# Mutations in a Minibinder Against the Trp Operon Repressor

Target, the bacterial Trp operon repressor (the sequence may be one domain of it): MQTDYDDLIKIFTNITDEKSMKQLFEELFTAGEQKDFTLRWNLMKDLYRGIPQREIAANYKISLCKITRGSKILKQKGSYCRKILSDRYDDHLHI

Starting design, a 91-residue minibinder: SKELRKELVKIAKKNAPKIKKLVEKLKKKGVVKSFEVYVSKKKKPYVFFLFKSEAGSSVGKVNIYLDESMEVFVMPNYKEYLEFIEEVLKQ

A model of the two together, with the target as the first chain:
Amino acid sequence: MQTDYDDLIKIFTNITDEKSMKQLFEELFTAGEQKDFTLRWNLMKDLYRGIPQREIAANYKISLCKITRGSKILKQKGSYCRKILSDRYDDHLHI
Amino acid sequence: SKELRKELVKIAKKNAPKIKKLVEKLKKKGVVKSFEVYVSKKKKPYVFFLFKSEAGSSVGKVNIYLDESMEVFVMPNYKEYLEFIEEVLKQ
Repeated sequence: MQTDYDDLIKIFTNITDEKSMKQLFEELFTAGEQKDFTLRWNLMKDLYRGIPQREIAANYKISLCKITRGSKILKQKGSYCRKILSDRYDDHLHI
Repeated sequence: SKELRKELVKIAKKNAPKIKKLVEKLKKKGVVKSFEVYVSKKKKPYVFFLFKSEAGSSVGKVNIYLDESMEVFVMPNYKEYLEFIEEVLKQ
């Protein structure tokens, strides 16, 4: 069964500019959902950089449960989130 | 890739004095404590200087691309500093 979910994914992958992507994101998702997605991405960045989970929880004022979920995503074999973070943070220059 | 990385390292070193001067100005404002530098290995590679607050949180960053164009980002809490950063980077 082909689902409308796959159609939505194709729409996202065809958008090439930030302004259009931001507009679509803000139209499709509630303010609360936007906040949750942003938070999840931000905490995963901190997890990848090695910031302790309890420090992340204190900084964002969130439960360890939400942070553990982010950790689980990063530990999954073939995680795309991990690939993005590896591509961004693994090459640290000391200038 | 190896050659691209070498070019990005050259770009980072070339621009580091300007970014360090910017960081010192942001330190005097109490906004930034330090910075880190990374080479991003995406389809459109760039080097970026990530600005960190006293607490270690991200304040913003400057991406520098192979054509040496710059793109400035600030976290929402630091939105008021965007124009200052952009003006300093203009000289």

The site considered here combined two kinds of target surface. Helical segments supplied K35, T38, L39, N42, K45, D46 and R49, then E55, I56, N59 and Y60, and finally I84, D87, R88 and Y89. Loops supplied I51 and the chain end, D91, H92, L93 and I95. The surface was therefore mixed: greasy and aromatic patches lay among acidic and basic side chains.

Every structure and every effect on binding described below was computed; none was measured. Each variant was compared with the incumbent, the best design so far. The starting design was the first incumbent, and its placement on the target could not be predicted with confidence, so its residues could not be assigned reliable contacts.

## P76->L

P76 sat in a loop near the binder's C-terminal helix. The mutation exchanged a rigid proline for a flexible, greasy leucine. What P76 touched was unknown.

The variant ranked worse, and the starting design remained the incumbent. L76 had no dependable placement against the target either, so the contacts offered no explanation.

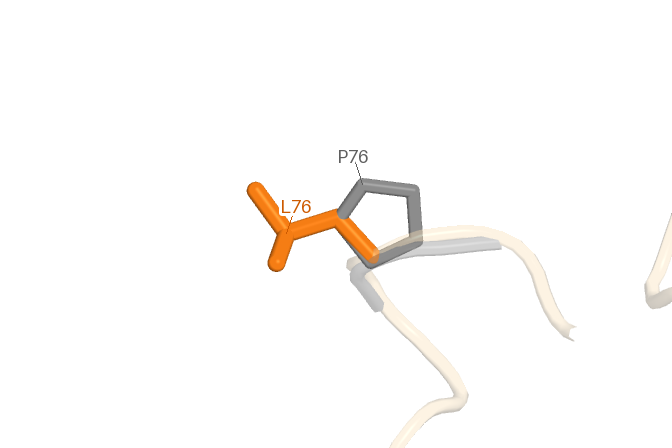
P76->L in close-up, with the old side chain in gray and the new one in orange; target residues would appear in blue, but none is close enough to be drawn. Throughout, dashed lines are the polar contacts of just the one model drawn; the text goes by what most predictions agree on, which may be fewer bonds.

## R5->V/V37->M/S40->D/Y46->E

Four positions changed together. R5, in helix 1, lost its positive charge; V37, in strand 1, became a longer methionine; S40, at the end of that strand, and Y46, in strand 2, both became acidic. None had a reliable contact beforehand.

The predicted effect was negative, and none of the four mutations was kept. The interface remained unresolved, so the result could not be traced to any one of them.

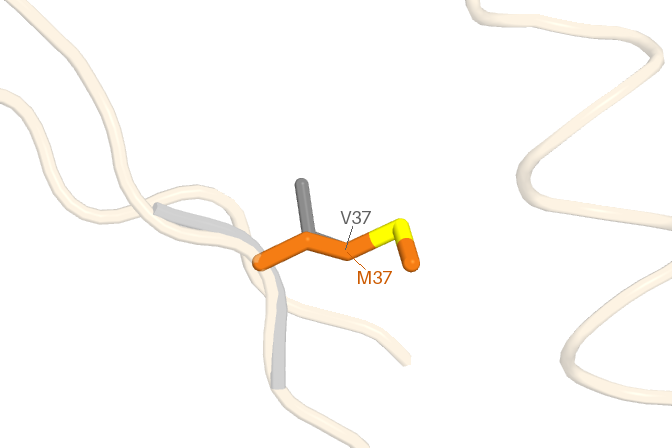
V37->M in close-up, the old binder laid onto the new pose, with no target residue close enough to be drawn.

## V37->I/Y46->F/L50->A/K52->R

This set was gentler in places. V37->I added a little bulk, Y46->F removed a hydroxyl and K52->R preserved a positive charge. L50->A, in strand 2, cut a large greasy side chain down to a small one. The old contacts were again unknown.

This variant was predicted to diminish binding, and the incumbent stood. With no trustworthy pose, the cost of losing bulk at position 50 could not be separated from the other changes.

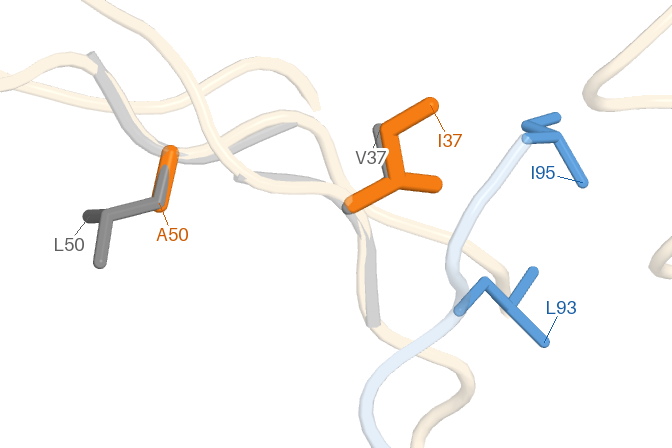
V37->I and L50->A in close-up, the old binder laid onto the new pose, with target residues L93 and I95 drawn.

## E36->Q/K41->R/L50->E

E36, in strand 1, lost its charge but kept its polarity. K41, in the loop after that strand, kept its positive charge as arginine. L50 went from greasy to acidic. No starting contact could be stated for any of them.

The variant ranked worse and was set aside. Its placement was no clearer than the incumbent's, which left the cause open.

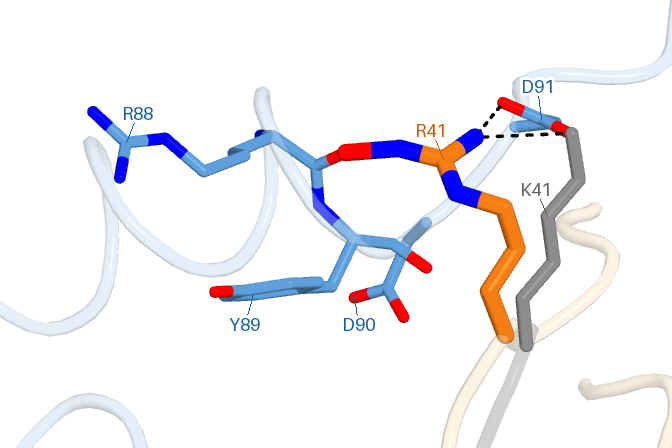
K41->R in close-up, the old binder laid onto the new pose, with target residues R88, Y89, D90 and D91 drawn.

## K42->Y

K42 lay in the loop between strands 1 and 2. A single mutation replaced its flexible, positively charged chain with a broad aromatic ring. Its partner on the target, if any, was not known.

Binding was predicted to be diminished, so K42 stayed. Tyrosine gained no reliable contact, and nothing at the interface accounted for the drop.

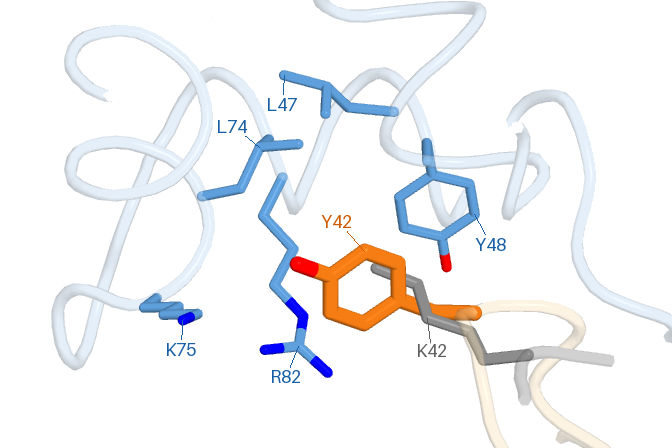
K42->Y in close-up, the old binder laid onto the new pose, with target residues L47, Y48, L74, K75 and R82 drawn.

## R5->S/A12->H/E36->Y/V37->F

Two mutations fell in helix 1: R5 became a short, neutral serine, and the small A12 became histidine. The other two put aromatic rings side by side in strand 1, at positions 36 and 37. All four began without assigned contacts.

The predicted effect was negative, and the starting residues were retained. The pose was still uncertain, so the result did not show whether the new rings or the helix changes were at fault.

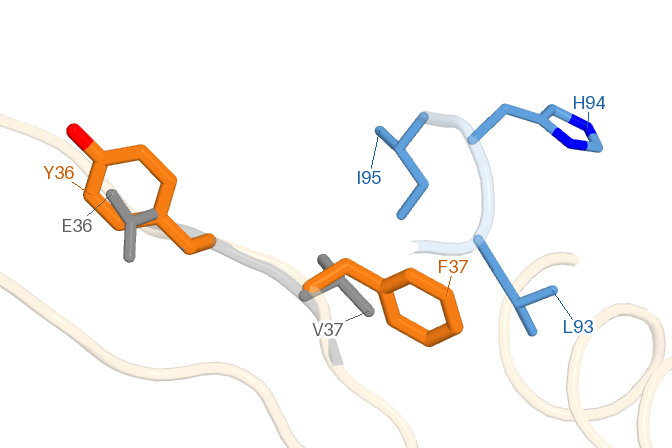
V37->F and E36->Y in close-up, the old binder laid onto the new pose, with target residues L93, H94 and I95 drawn.

## E36->S/Y38->E/S40->E/S69->T

Three of these mutations lay in strand 1: E36 lost its charge, while Y38 and S40 gained one. S69->T, in strand 4, added only a methyl group. What the old side chains met on the target was unresolved.

The variant ranked worse, leaving the incumbent unchanged. No contact could be read with confidence, so the loss of the ring at position 38 was only one of several possible causes.

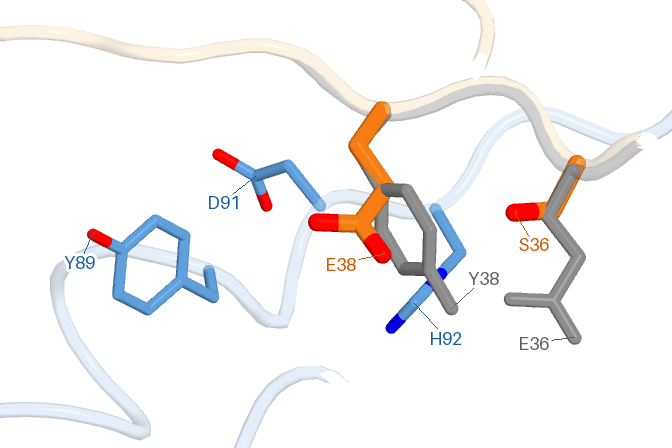
Y38->E and E36->S in close-up, the old binder laid onto the new pose, with target residues Y89, D91 and H92 drawn.

## E36->D/Y38->F/F48->M

Here E36 kept its charge on a shorter chain, Y38 lost its hydroxyl but kept its ring, and F48, in strand 2, exchanged a ring for a flexible methionine. As before, the old residues had no dependable contacts.

This variant ranked better and became the incumbent, carrying D36, F38 and M48 forward. It also had a confident predicted pose. D36 rested against the target's H92, F38 against Y89 and H92, and M48 against R88 and Y89. Greasy side chains at 38 and 48 probably suited the target's aromatic Y89, although the three mutations were not tested apart.

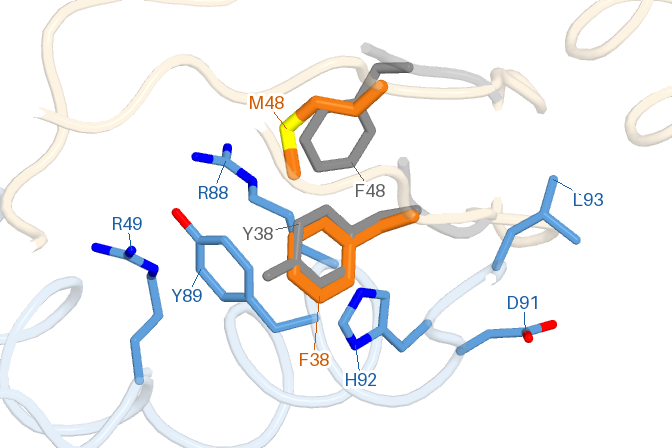
Y38->F and F48->M in close-up, with target residues R49, R88, Y89, D91, H92 and L93 drawn.

## S57->M

S57 lay in the loop between strands 2 and 3, where it formed a hydrogen bond with the target's N59. This single mutation gave up that small polar group for a long, greasy side chain.

Methionine was predicted to boost binding by a large margin, and M57 joined the incumbent. It gave up the hydrogen bond but nestled against I51 and N59. The likely reason was that its length and greasiness made better use of I51 than serine could.

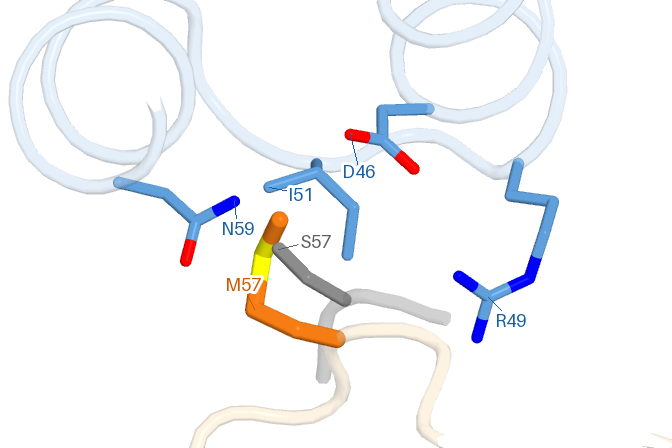
S57->M in close-up, with target residues D46, R49, I51 and N59 drawn.

## V9->L/V37->A/K42->R

In the incumbent, V9 of helix 1 lay against the target's L93. V37 shared backbone hydrogen bonds with L93 and covered L93 and I95 with its side chain. K42 formed a salt bridge with D87. The mutations lengthened the first, trimmed the second and kept the charge of the third.

The variant ranked far worse, so V9, V37 and K42 were retained. The confident pose was gone, and with it any contact that could be compared. Trimming V37 may have uncovered L93 and I95, but the three changes could not be separated.

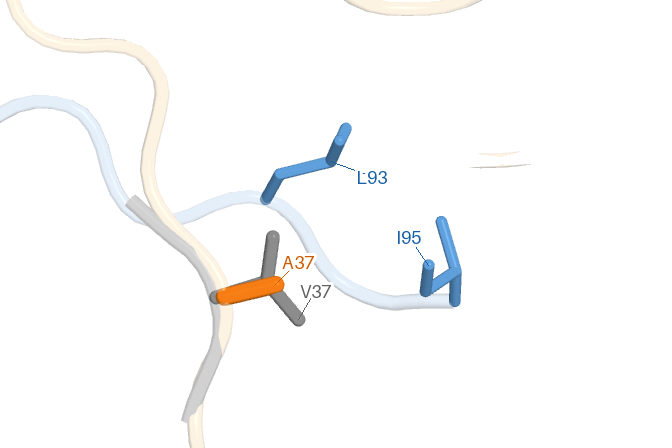
V37->A in close-up, the variant laid onto the earlier design's pose, with target residues L93 and I95 drawn.

## K42->L/Y46->N/K52->D

K42 still held its salt bridge with D87. Y46 only grazed R88, and K52 sat at the edge of R49, a residue of like charge. The mutations made position 42 greasy, removed the ring at 46 and reversed the charge at 52.

The predicted effect was negative, and none of the mutations was carried forward. L42 lay against I84 and D87, and its backbone hydrogen-bonded to D87. N46 had no lasting contact. D52 gained a salt bridge with R49, as did D36, which also hydrogen-bonded to H92, while the backbone bond from G56 to R49 disappeared. The lost charge pairing at D87 may have outweighed these gains.

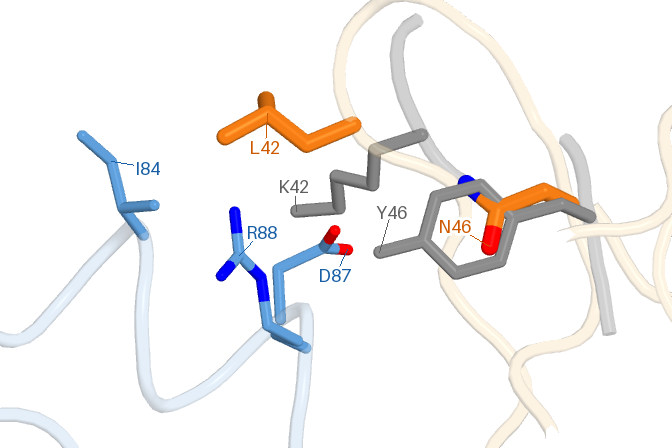
K42->L and Y46->N in close-up, with target residues I84, D87 and R88 drawn.

## K42->Y in the M57 background

The earlier single mutation was now made in the incumbent, where K42 had a clear role: it lay against the target's D87 and paired with its negative charge.

This time the variant ranked far worse, and K42 was kept. No confident pose survived, so no new contact for Y42 could be described. An uncharged ring could not replace the salt bridge, which probably contributed.

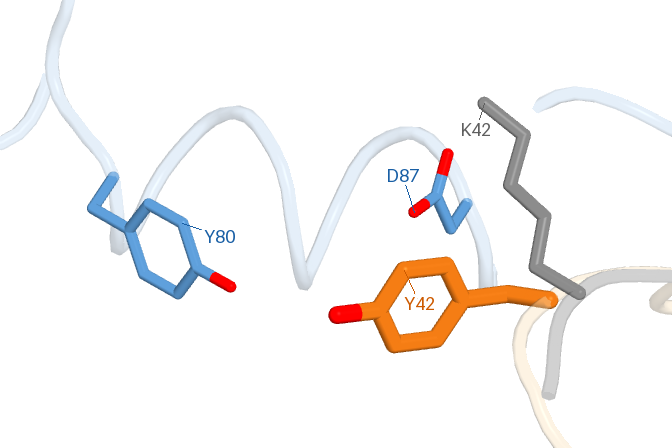
K42->Y in close-up, the variant laid onto the earlier design's pose, with target residues Y80 and D87 drawn.

## P76->L in the M57 background

P76 also returned for a second test. In the incumbent it had no lasting contact with the target, and the mutation again offered a larger, greasier side chain.

The predicted effect was strongly negative, and P76 stayed. L76 found no lasting partner. Elsewhere, D36 gained a hydrogen bond to H92 and the binder's F49 lost its contact with I95. These modest shifts did not really explain so large a drop.

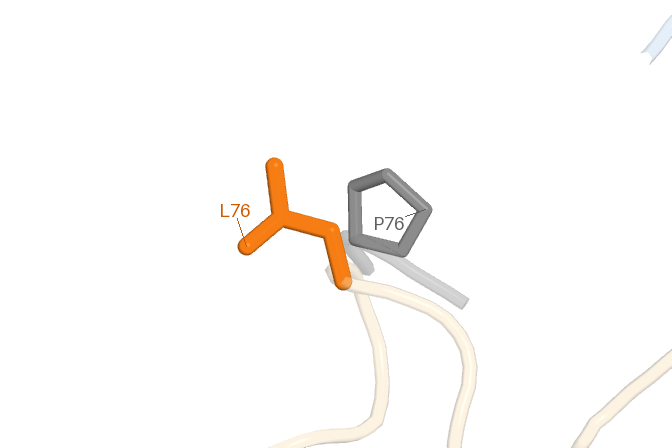
P76->L in close-up, with no target residue close enough to be drawn.

## K41->R/K42->Y/K52->V/K61->E

K41 had no lasting contact, K42 held its salt bridge with D87, and K52 only grazed R49. K61, in strand 3, sat near R88, where two positive charges faced each other. The set kept the charge at 41, removed it at 42 and 52, and reversed it at 61.

This variant ranked better, and all four mutations entered the incumbent. R41 shared backbone hydrogen bonds with D87 and lay against it, while Y42 moved onto I84. V52 still only grazed R49, and E61 lightly met K45 and Y89. S40 gained contact with R88, including a hydrogen bond from its side chain to R88's backbone. M57 reached I56, though F49 lost I95. Relief of the K61–R88 repulsion may have helped. Y42 had fared badly alone, so its success here depended on its companions, but which ones mattered was not isolated.

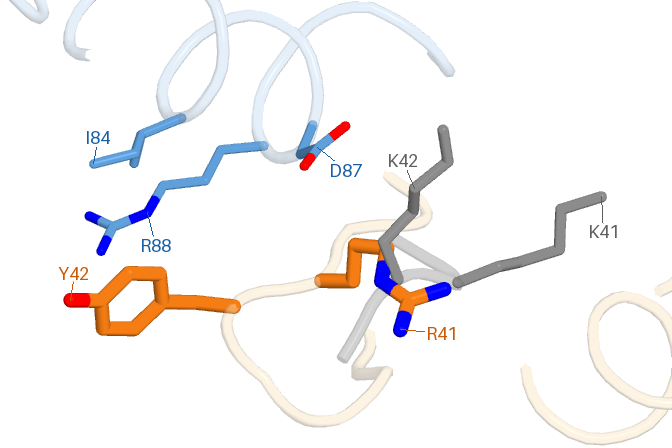
K42->Y and K41->R in close-up, the old binder laid onto the new pose, with target residues I84, D87 and R88 drawn.

## F38->I/Y46->M/L50->F/S58->V

F38 lay across Y89, D91 and H92; Y46 brushed R88; L50 covered part of R49. S58, in the loop beside M57, hydrogen-bonded to D46 through its backbone and to D46 and R49 through its side chain. The mutations removed two rings, added one at position 50 and made position 58 greasy.

The variant ranked worse, and the incumbent kept its residues. The binder settled in a different pose: I38 met G50, D91 and H92; M46 met P52; F50 met L47 and Q53; and V58 met Q53 and T68, with a backbone hydrogen bond to T68. Valine's side chain cannot form the hydrogen bonds that serine made, a plausible but unisolated part of the loss.

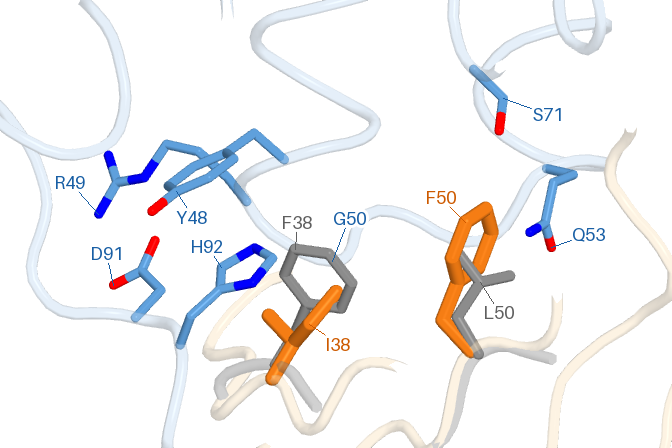
F38->I and L50->F in close-up, the old binder laid onto the new pose, with target residues Y48, R49, G50, Q53, S71, D91 and H92 drawn.

## M48->L/M75->S/P76->L/N77->L

M48 lay against R88 and Y89. In the loop before the C-terminal helix, M75 covered N42 and K45, and P76 now touched N42. N77 lay against Y60 and hydrogen-bonded through its side chain to N59's backbone. Leucine replaced three of these residues, and serine replaced M75.

The predicted effect was positive, and all four mutations were adopted. L48 kept Y89, S75 retained only a slight contact with N42, L76 reached K35, T38 and L39, and L77 stayed on Y60. M57 also gained Y60, and E61 a hydrogen bond to Y89. Additional greasy contact with L39 probably helped. L76 had failed twice alone, so its value seemed to depend on its surroundings.

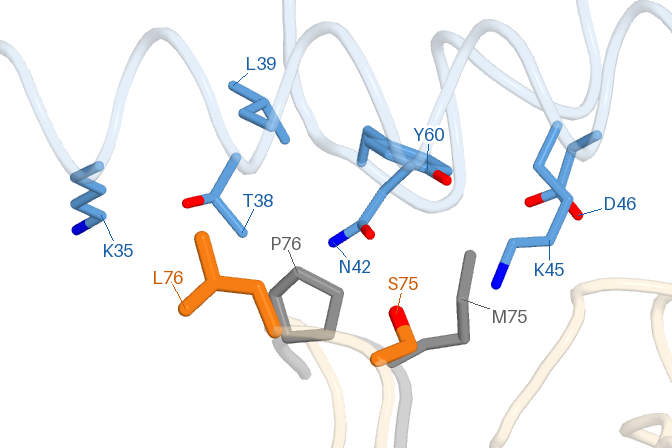
P76->L and M75->S in close-up, with target residues K35, T38, L39, N42, K45, D46 and Y60 drawn.

## S58->N

S58 hydrogen-bonded to the target's D46 through both its backbone and its side chain. Asparagine was slightly larger but still polar and uncharged.

The variant ranked level with the incumbent, so S58 was retained. N58 kept the backbone bond to D46 but not the side-chain one. The even result suggested that the side-chain bond added little by itself.

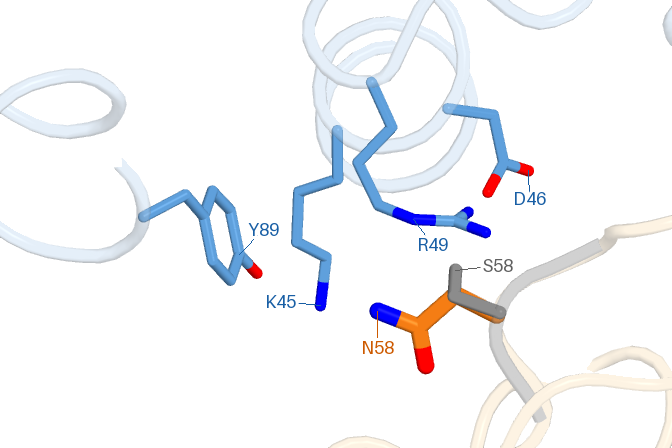
S58->N in close-up, with target residues K45, D46, R49 and Y89 drawn.

## V9->K/M57->A/L76->V

V9 lay against L93. M57 spanned I51, E55, I56, N59 and Y60, and L76 covered K35, T38 and L39. The mutations placed a charge at position 9 and shortened the other two side chains.

This variant was predicted to diminish binding, and all three old residues stayed. K9 still lay against L93, but A57 merely skimmed D46, R49 and N59, and V76 only skimmed N42. R5 gained a side-chain hydrogen bond to H92's backbone, and A12 gained contact with I95. The shorter side chains probably left too much greasy surface uncovered, though the two losses came together.

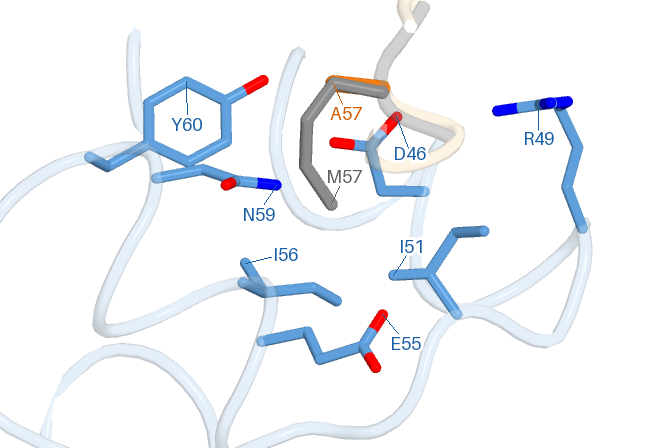
M57->A in close-up, with target residues D46, R49, I51, E55, I56, N59 and Y60 drawn.

## A12->I/K13->L/F38->L/L48->F

A12 only skimmed L93 and I95, while its neighbor K13 lay against I95. F38 covered Y89, D91 and H92, and L48 covered Y89. The set enlarged A12, removed K13's charge and moved the aromatic ring from position 38 to 48.

The variant ranked worse, and the incumbent was unchanged. I12 made fuller contact with L93 and I95, but L13 had none that lasted. L38 kept Y89 and H92 without D91, while F48 met R88 and Y89. Y42 gained D87, and V9 lost L93. The smaller, non-aromatic side chain at 38 may have contributed, but the contacts were mixed.

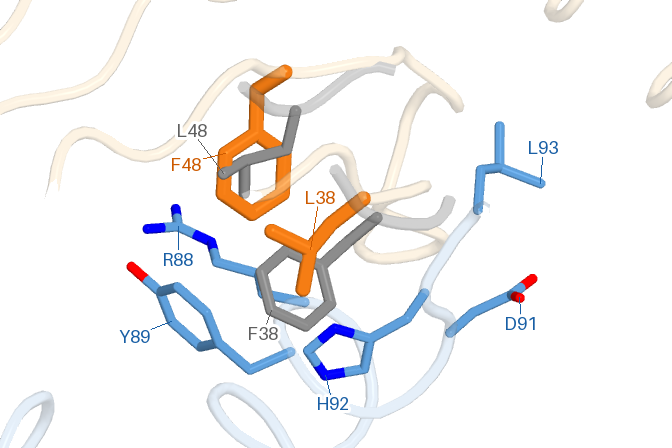
F38->L and L48->F in close-up, with target residues R88, Y89, D91, H92 and L93 drawn.

## The final design

The overall best was the variant that introduced L48, S75, L76 and L77. It also carried D36, F38, R41, Y42, V52, M57 and E61, and it ranked far better than the starting design, with a confident predicted interface.

Final design: SKELRKELVKIAKKNAPKIKKLVEKLKKKGVVKSFDVFVSRYKKPYVLFLFVSEAGMSVGEVNIYLDESMEVFVSLLYKEYLEFIEEVLKQ

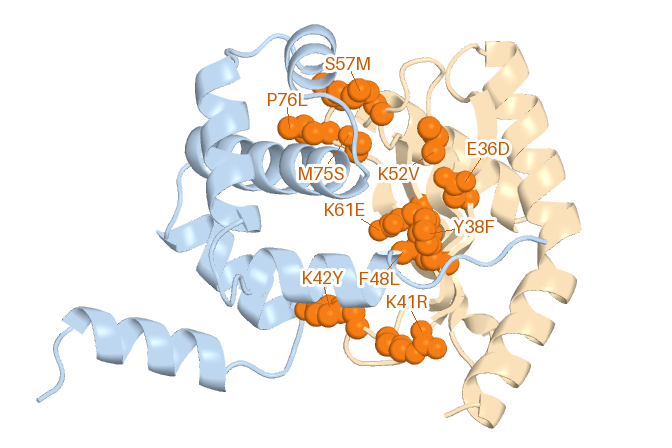
The whole final complex, with the target in pale blue, the binder in pale orange and the side chains that differ from the start shown as orange spheres.

## What this target wants from a binder

The predictions favored a long, greasy side chain at position 57 above all. Methionine there, tested alone, brought a large gain and came to cover I51, I56 and Y60; alanine fell in a variant that ranked worse. Leucines at 76 and 77 extended this greasy contact to L39 and Y60, but L76 was favored only alongside other mutations.

Against the target's chain end, the predictions favored keeping V37, whose backbone and side chain both engaged L93. Every replacement tried there belonged to a losing set, so the preference is suggestive rather than proven. Phenylalanine at 38 and leucine or methionine at 48 suited Y89, again on evidence from combined mutations.

Charge needed matching to its neighbors. In the final model, R5 and R41 paired with D91, while E61 sat near K45 and hydrogen-bonded to Y89. A lysine at 61 had faced R88, a clash of like charges best avoided. Position 58 tolerated serine or asparagine, both of which kept a backbone hydrogen bond to D46.

Finally, context mattered. Y42 was unfavorable alone but acceptable among R41, V52 and E61. The predictions therefore favored building greasy contacts around M57, preserving V37, and judging positions 42 and 76 together with their surroundings.